Editing a minibinder against a Cellvibrio folate-binding protein

The starting design is a 64-residue minibinder that rests two helices and a long loop against an aminomethyltransferase folate-binding domain-containing protein from Cellvibrio. All structures and binding outcomes here are computational estimates, and none has been measured.

Target sequence: MPNPDLSTMTYLATLTNKQLLLVKGPDAGKFLQGQVTCDVKELNEPVTRLGAQCNPKGRILLSFRALQMNNETIALRLPASMMESAQKTLGKYIVFSKAKLQDGGNDFALFGLFGDSAATVASTFFQQLPTTYEGWIEKDGSYLIQLAANRFECWVATATVDSFLDAIEKKTQKVIADEWQLLDIAAGIGEVYPESYELFTPQELNYQLVNGINFRKGCYTGQEIVARLHYRGKLKRHMYRFEYKNDQIPPPGTTIINSLSGQNAGTVVMAALNQQGKIELLASLLDEQIDQAKVESATEKLSQLSLPYAIPTAEEATQ

Starting binder: GDIIMDIYRLLVKLEDDDFEKEFSKIMRAMPDPDDEYDFENEKLTEEAEQALQSLYNRLKKKAQ

Here is the predicted structure of the unmutated complex.
Amino acid sequence: MPNPDLSTMTYLATLTNKQLLLVKGPDAGKFLQGQVTCDVKELNEPVTRLGAQCNPKGRILLSFRALQMNNETIALRLPASMMESAQKTLGKYIVFSKAKLQDGGNDFALFGLFGDSAATVASTFFQQLPTTYEGWIEKDGSYLIQLAANRFECWVATATVDSFLDAIEKKTQKVIADEWQLLDIAAGIGEVYPESYELFTPQELNYQLVNGINFRKGCYTGQEIVARLHYRGKLKRHMYRFEYKNDQIPPPGTTIINSLSGQNAGTVVMAALNQQGKIELLASLLDEQIDQAKVESATEKLSQLSLPYAIPTAEEATQ
Amino acid sequence: GDIIMDIYRLLVKLEDDDFEKEFSKIMRAMPDPDDEYDFENEKLTEEAEQALQSLYNRLKKKAQ
């Protein structure tokens, strides 16, 4: 099938695989600041931040994009499959704070808007656009977050979903959530799922390269490991983007091996099927193994694709 | 104590780029650990320990 003219196409994905966890109360910011890798104080500006909650050994429990809705409400957008884990791992410590956790699924519907006219289409409902990447604007309780020049994430208040869809639906082509997942893969934004709970450090998912760690904030759980990895500068594992042909999408946590030696090389972070019938994935693996990497059960080696940021070698990571 | 984390916390408080660069150089010169992420059992060389102690003392004075 010939591809449509992508210069005029704008796409809408319903993000049923994502969910908001709301942290509500006067202590919401203070509580999260001691739990997460990003600086929650930065959320006082109209910006979002990628971040993670870690265990004391610096392994990720939750990965998210955070937005402060008001002085007493911070939203964490994370995989919908992680909602139970998130309520458990944050819930056992929040009981001593003037804050509560709330599942935001009844309050918001989440959409992805992307393509060459995405900004114009977004303006038909939101009227304004964010002024920075990772920035947001709010209209009538709904949020528009800019992730790239023509890529937006919309958190639409449940009461306004019909108005939102009336404004933009006929100007878009509906696509499945995998198309949005492919954009996160292409952007090199890794997430943690139940299968990869406690499996990765933030640096093994390149969070130091995507503004997912603030190295100059006060104490948070797991910071000792995250800081030591930063100052040693000798990271041997990074997250890389690949494609290969396969009938099955490998789940998070799937083993990657060196195709010549059979040795363990790393782990699948996330994957999605594209419209050309290939699997695109992010995998955390040894830098020295990227040219020989394959998913353990597959016959075809992984073919490396580019990321929009440089991955420094150990020598290049020196100041 | 953990002198490495004591230094780190002082660097966060003081925001002094020259001390931070010195800390990074000391940390990067250390041998790789046997387990990539086993910092609890990391053995400091005598040279690293002396350099870290000197840095810590200077940072502690500046934080006064």
């Amino acid at each position: 099938m010939p591809n449509p003219d992508l210069s005029t196409m704008t796409y809408l994905a319903t993000l049923t695989n994502k969910q908001l966890l709301l942290v509500k109360g006067p202590d919401a910011g203070k509580f999260l600041q001691g739990q997460v890798t990003c600086d929650v104080k930065e959320l006082n500006e109209p910006v979002t931040r990628l971040g993670a909650q870690c265990n004391p050994k610096g392994r990720i429990l939750l990965s998210f994009r955070a937005l402060q809705m008001n002085n007493e409400t911070i939203a964490l957008r994370l995989p919908a499959s992680m909602m139970e884990s998130a309520q458990k791992t944050l819930g056992k410590y929040i009981v001593f704070s003037k804050a509560k956790l709330q599942d935001g699924g009844n309050d918001f519907a989440l959409f992805g808007l992307f393509g060459d006219s995405a900004a114009t289409v977004a303006s038909t409902f939101f009227q304004q656009l964010p002024t920075t990447y990772e920035g947001w604007i709010e209209k009538d309780g709904s949020y528009l977050i800019q992730l790239a020049a023509n890529r937006f994430e919309c958190w639409v208040a449940t009461a306004t979903v019909d108005s939102f869809l009336d404004a933009i639906e006929k100007k878009t082509q509906k696509v499945i959530a995998d198309e949005w997942q492919l954009l996160d893969i292409a952007a090199g934004i890794g997430e943690v799922y139940p299968e990869s709970y406690e499996l990765f450090t933030p640096q093994e998912l390149n969070y130091q390269l995507v503004n997912g760690i603030n190295f100059r904030k006060g104490c948070y759980t797991g910071q000792e490991i995250v800081a030591r990895l930063h100052y040693r500068g000798k990271l041997k594992r990074h997250m890389y983007r690949f494609e290969y042909k396969n009938d099955q999408i490998p789940p998070p946590g799937t083993t990657i091996i060196n195709s010549l030696s059979g040795q363990n090389a790393g782990t699948v972070v996330m994957a999605a099927l594209n419209q050309q019938g290939k699997i695109e994935l992010l995998a955390s693996l040894l830098d020295e193994q990227i040219d020989q990497a394959k998913v353990e059960s597959a016959t075809e080696k992984l073919s490396q694709l580019s990321l929009p940021y440089a991955i420094p070698t150990a020598e290049e990571a020196t100041q | 104590g953990d002198i490495i984390m004591d230094i780190y916390r002082l660097l966060v408080k003081l925001e002094d780029d020259d001390f931070e660069k010195e800390f990074s150089k000391i940390m990067r010169a250390m041998p790789d650990p046997d387990d990539e992420y086993d910092f609890e059992n990391e053995k400091l060389t005598e040279e690293a320990e002396q350099a870290l102690q000197s840095l810590y003392n200077r940072l502690k004075k500046k934080a006064q």

The binder's first helix lays I4, M5 and Y8 along a target helix running from Q223 to R232, with Y8 hydrogen bonding to the target's Q223 and F215 backbone. From the second helix, D17 and E20 form salt bridges with the target's R216, while F23 and M27 lean on its Y231. The long loop then curls around the target's R232, offering backbone hydrogen bonds, the rings of Y37 and F39, and several acidic side chains. Each variant is compared with the working design, meaning the best so far, which is initially this one.

1. Would Y8W/F23K be a step backward for this binder? Yes, predicted binding worsens sharply. Both original rings touch the target's Y231, and Y8 also supplies hydrogen bonds. Tryptophan is bulkier and lacks the hydroxyl, while lysine puts a charge where a nonpolar ring sat. Either could be disruptive, but the variant has no reliable pose to inspect.

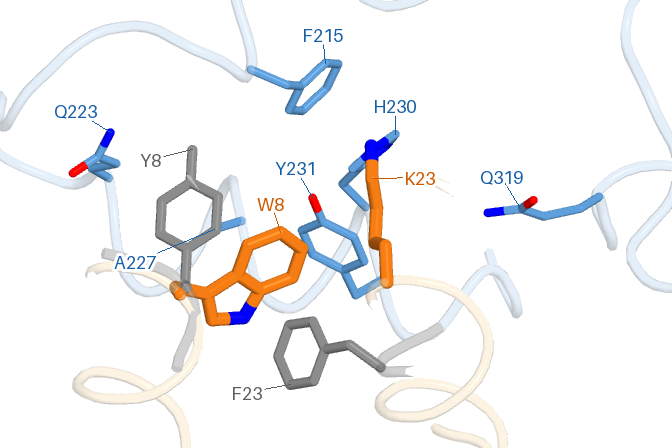
Y8W/F23K overlaid on the earlier pose near the target's F215, Q223, A227 and Y231, with old side chains gray, new ones orange and target residues blue. In every panel, a dashed line is a polar contact in that particular model; some don't hold up in repeat predictions, and the text doesn't count them.

2. Would you expect M27W/Y37F to destabilise the complex? Yes, the model has it much less stable. W27 keeps methionine's packing on the target's Y231 and R232 and reaches R228, but the backbone hydrogen bond to R232 goes. F37 touches more of the target, yet without a hydroxyl it cannot hydrogen bond to E204. The binder's E20 also loses its bond to Y231. Extra packing seems a poor exchange for these polar contacts.

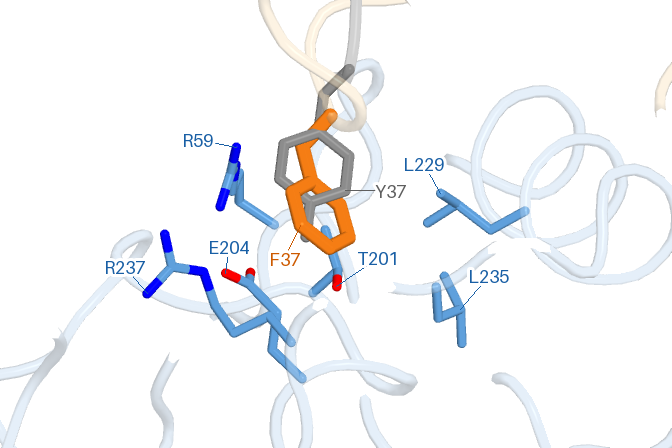
Y37F among the target's T201, E204, L229, L235 and R237.

3. What happens to binding if we go with F23Y/P31S? It is predicted to weaken. Y23 sits against the target's Y231 as phenylalanine did. P31 made a backbone hydrogen bond to the target's R232, which serine only grazes. Proline restricts the backbone, so it may hold the loop in position for that bond, though the added hydroxyl at 23 could also matter.

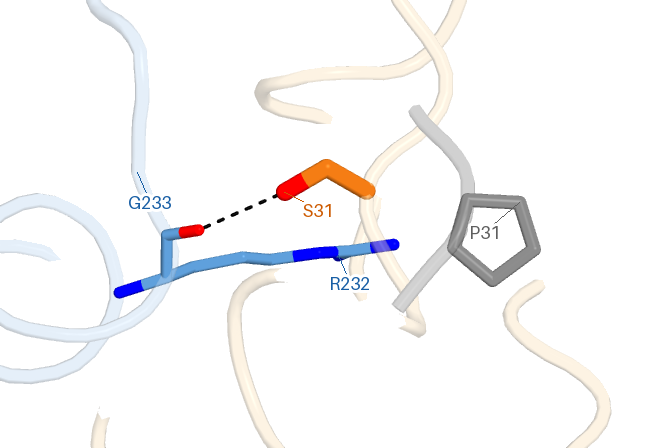
P31S beside the target's R232 and G233.

4. Would E20V/D32E be a gain or a loss for binding? A predicted loss. E32 keeps aspartate's salt bridge to the target's K236. Valine at 20, short and nonpolar, gives up both the salt bridge to the target's R216 and the hydrogen bond to Y231. That looks the likelier cause, although the binder's E36 also loses its bridge to R237.

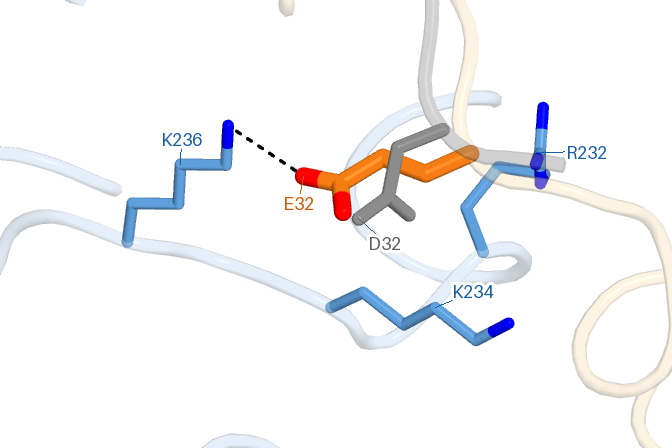
D32E near the target's R232, K234 and K236.

5. After P31Q/E42K, does the binder attach better than before? No, it is expected to attach far less well, and no dependable pose emerges. E42 paired with the target's R228 and R232, so lysine would bring positive charge toward these arginines. Glutamine, meanwhile, removes proline's restraint on the loop. Both are plausible costs.

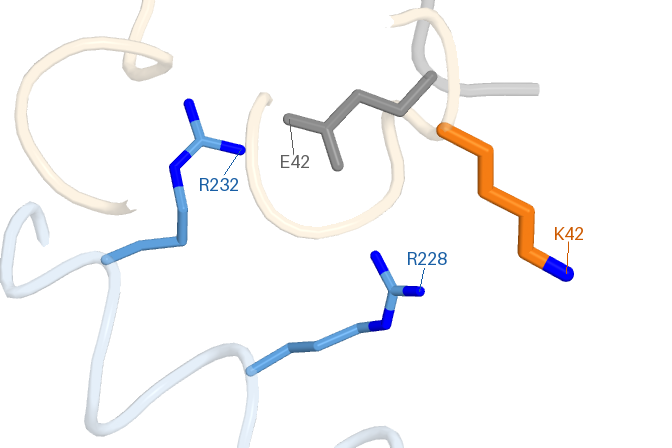
E42K overlaid on the earlier pose by the target's R228 and R232.

6. Is binding enhanced by the M30S/F39V variant? No, computed binding is diminished. M30 lay against the target's R232 and bonded to it through the backbone, whereas serine hardly reaches it. V39 retains phenylalanine's contacts with the target's R228 and L229 but loses R232. Arginine has a long, partly nonpolar side chain, and these smaller residues probably leave too much of it uncovered.

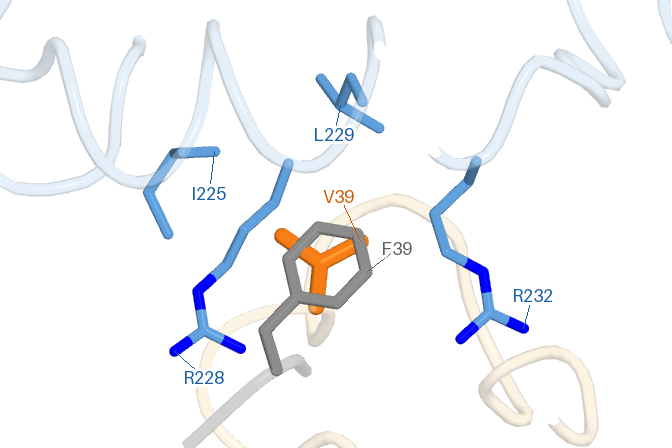
F39V facing the target's I225, R228, L229 and R232.

7. Would S24D/F39I set the binder back? Yes, and by a long way in the prediction. Position 24 only brushes the target's Y231, before and after. I39 contacts the target's I225 and R228 but lets go of L229 and R232, and the binder's R28 loses its hold on R232 and K234. A branched side chain may be a poor stand-in for the flat ring, though the new charge at 24 could contribute.

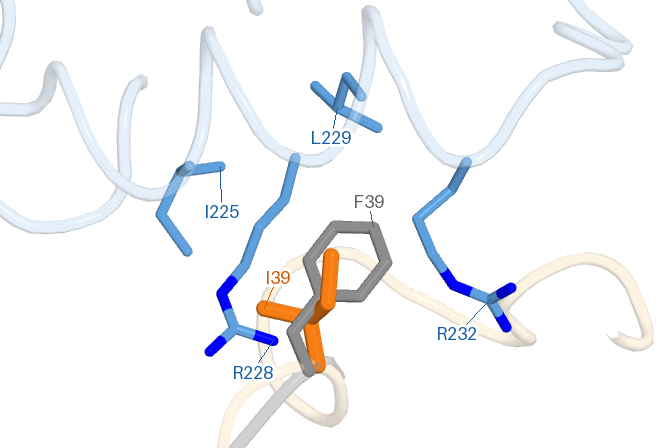
F39I facing the target's I225, R228, L229 and R232.

8. Should we expect K21M/P31A to destabilise the complex? Yes, it is likely to be strongly destabilised. Neither residue at 21 makes lasting contact with the target. A31 settles against the target's K234, and the backbone hydrogen bonds from binder positions 27, 28, 30 and 31 to R232 and K234 disappear, while new ones form to K236. This suggests a loop that rearranges without its proline.

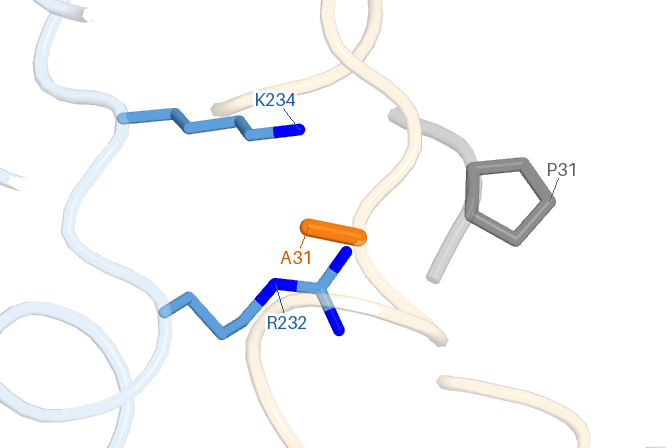
P31A near the target's R232 and K234.

9. What does E20D/P33Y do to binding? It improves in the model. Where P33 scarcely met the target's R232, tyrosine lies against R232 and K236, hydrogen bonds to the K234 backbone, and bonds to K236 through its own backbone. The shorter D20 keeps the hydrogen bond to the target's Y231, though here it lacks the R216 salt bridge. The new ring is the likelier source of the gain, but the edits are not tested apart. Both enter the working design.

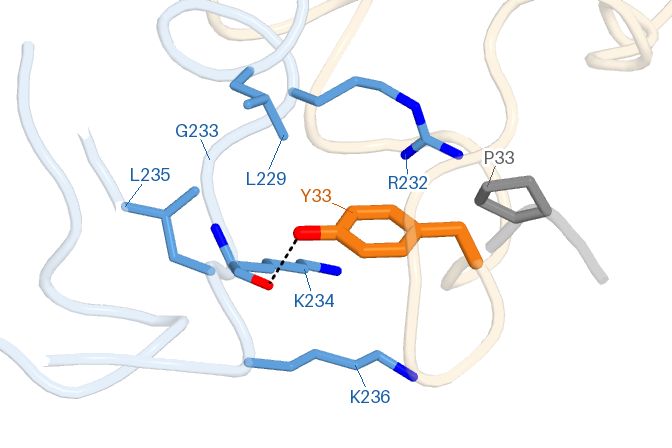
P33Y alongside the target's R232, K234 and K236.

10. Is E15N/D34E a gain or a loss? A large predicted loss, with no trustworthy pose. Both loop positions were marginal, E15 just reaching the target's R216 and D34 its K236. One edit shortens and neutralises a side chain, and the other lengthens one. These faint contacts do not explain so big a drop.

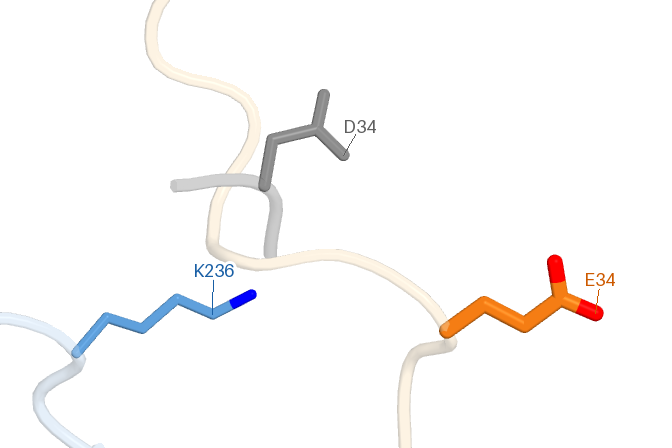
D34E overlaid on the earlier pose near the target's K236.

11. Does the binder hold on better after R28D/E36F? No, its modelled hold is much poorer, and its placement becomes uncertain. R28 made a backbone hydrogen bond to the target's K234, and E36, in the working design, a salt bridge with the target's R59. Phenylalanine cannot form that bridge, and aspartate reverses the charge near the target's acidic tail, which may repel it.

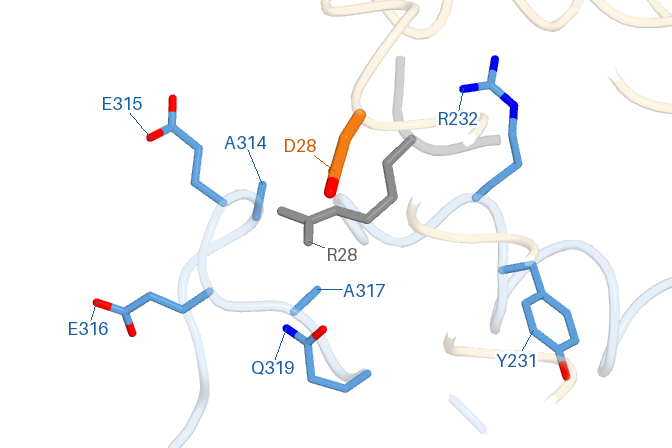
R28D overlaid on the earlier pose near the target's Y231, R232, E315, E316 and A317.

12. Does M30S/E42K enhance binding? No, predicted binding is greatly diminished. S30 drops methionine's contact with the target's R232, and K42 forfeits the salt bridges to R228 and R232, leaving both positions out of touch with the target. The binder's M27 and Y37 lose contacts with R232 too, so the loop appears to loosen around that arginine.

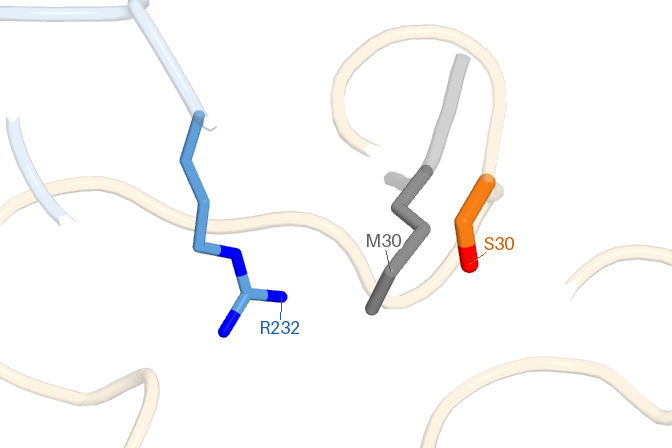
M30S near the target's R232.

13. Would E15V/E42P be a step backward? Yes, a big one by the computation, which finds no convincing pose. Valine replaces a glutamate at the fringe of the target's R216. Proline removes the acid that paired with the target's R228 and R232 and constrains the backbone as well. Position 42 had more to lose, making it the stronger suspect.

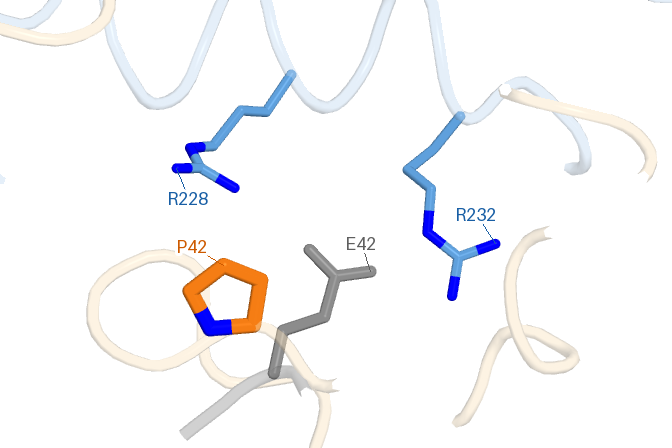
E42P overlaid on the earlier pose by the target's R228 and R232.

14. Would you expect R9P/F39L to unsettle the complex? Yes, it is predicted to be far less stable, with no clear binding arrangement. R9 hydrogen bonded to the target's Q223 from within the first helix, where proline would remove that bond and probably distort the helix. Leucine takes away the ring that rested on the target's I225 and R228. Their separate effects are unknown.

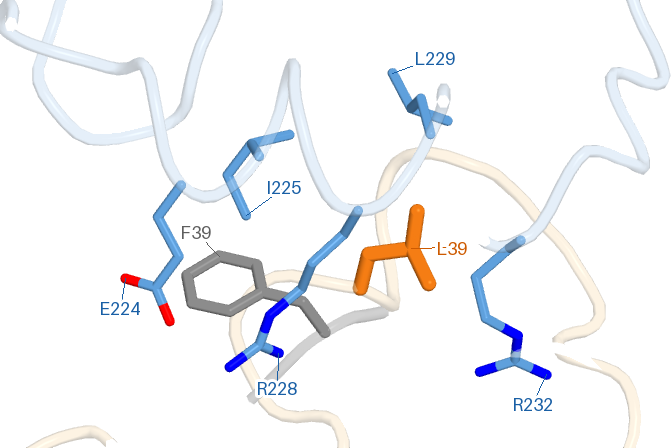
F39L overlaid on the earlier pose by the target's I225, R228, L229 and R232.

15. What happens if we go with E15Q/M30L? Predicted binding improves. E15 only skimmed the target's R216, but Q15 lies against it and hydrogen bonds to its backbone. Glutamine has glutamate's length and adds a hydrogen bond donor, a reach that asparagine and valine lack. L30 preserves methionine's nonpolar contact with the target's R232, and the binder's R28 regains a bond to the A317 backbone. Both edits are carried forward.

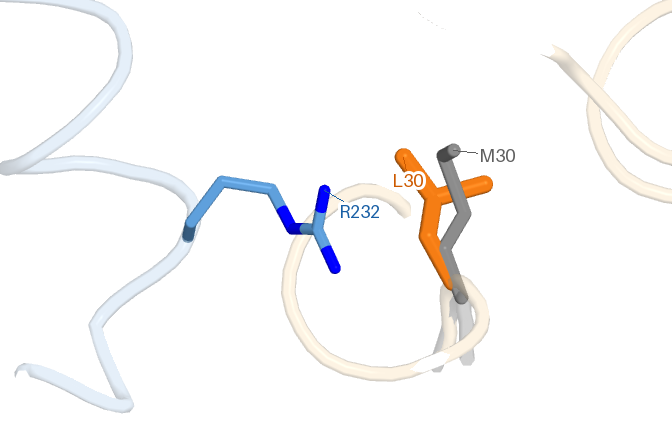
M30L against the target's R232.

16. Would S24T/K43E be a gain or a loss for binding? A gain, as modelled. T24 touches the target's Y231 as lightly as serine did, and neither residue at 43 holds a contact. Elsewhere, the binder's R28 leaves the target's T318 and adds hydrogen bonds to the H230 and Y231 backbone. A more negative binder may suit this basic surface, but the edited residues' own contacts do not explain the result. Both edits are kept.

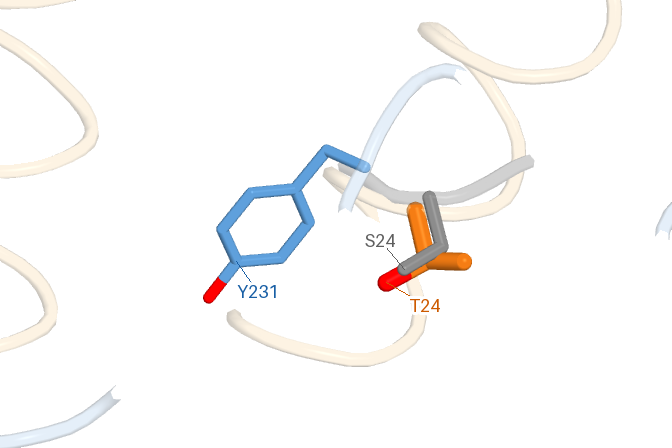
S24T beside the target's Y231.

The best design overall carries E15Q/E20D/S24T/M30L/P33Y/K43E. It is predicted to bind far better than the start, with a confidently modelled interface in which D20 also forms a salt bridge to the target's R216.

Final binder: GDIIMDIYRLLVKLQDDDFDKEFTKIMRALPDYDDEYDFENEELTEEAEQALQSLYNRLKKKAQ

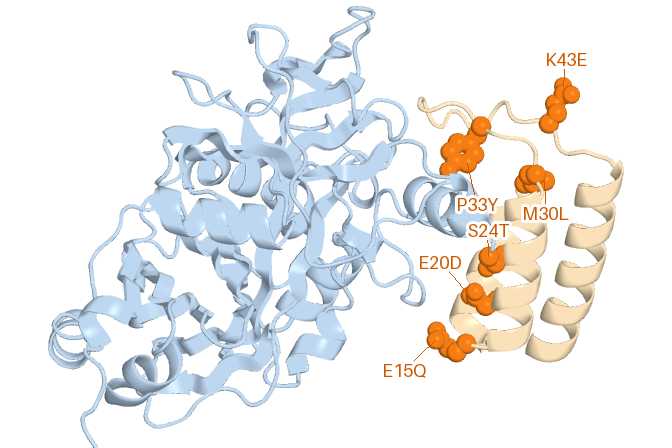
The final complex, with the target pale blue, the binder pale orange and side chains that differ from the start as orange spheres.

So what does this target want? Because the edits came in pairs, the preferences at single positions are inferences. The predictions favor a binder that covers the target's R228, L229, Y231 and R232 with rings and sizeable nonpolar side chains: Y8, F23, M27, L30, Y33 and F39. They also favor polar partners within reach, with glutamine at 15 for the target's R216 backbone, an acid at 20 for R216 and Y231, tyrosine at 37 for E204, and glutamate at 42 for R232. Arginine at 28 can bond to the target's backbone, and proline at 31 seems to keep the loop in shape.

The predictions disfavor replacing the binder's P31, F39 or E42, since every variant that does so loses ground. They also argue against shrinking position 30 to serine, putting proline in the first helix, reversing the charge at 28, or trading hydrogen bonds for bulk.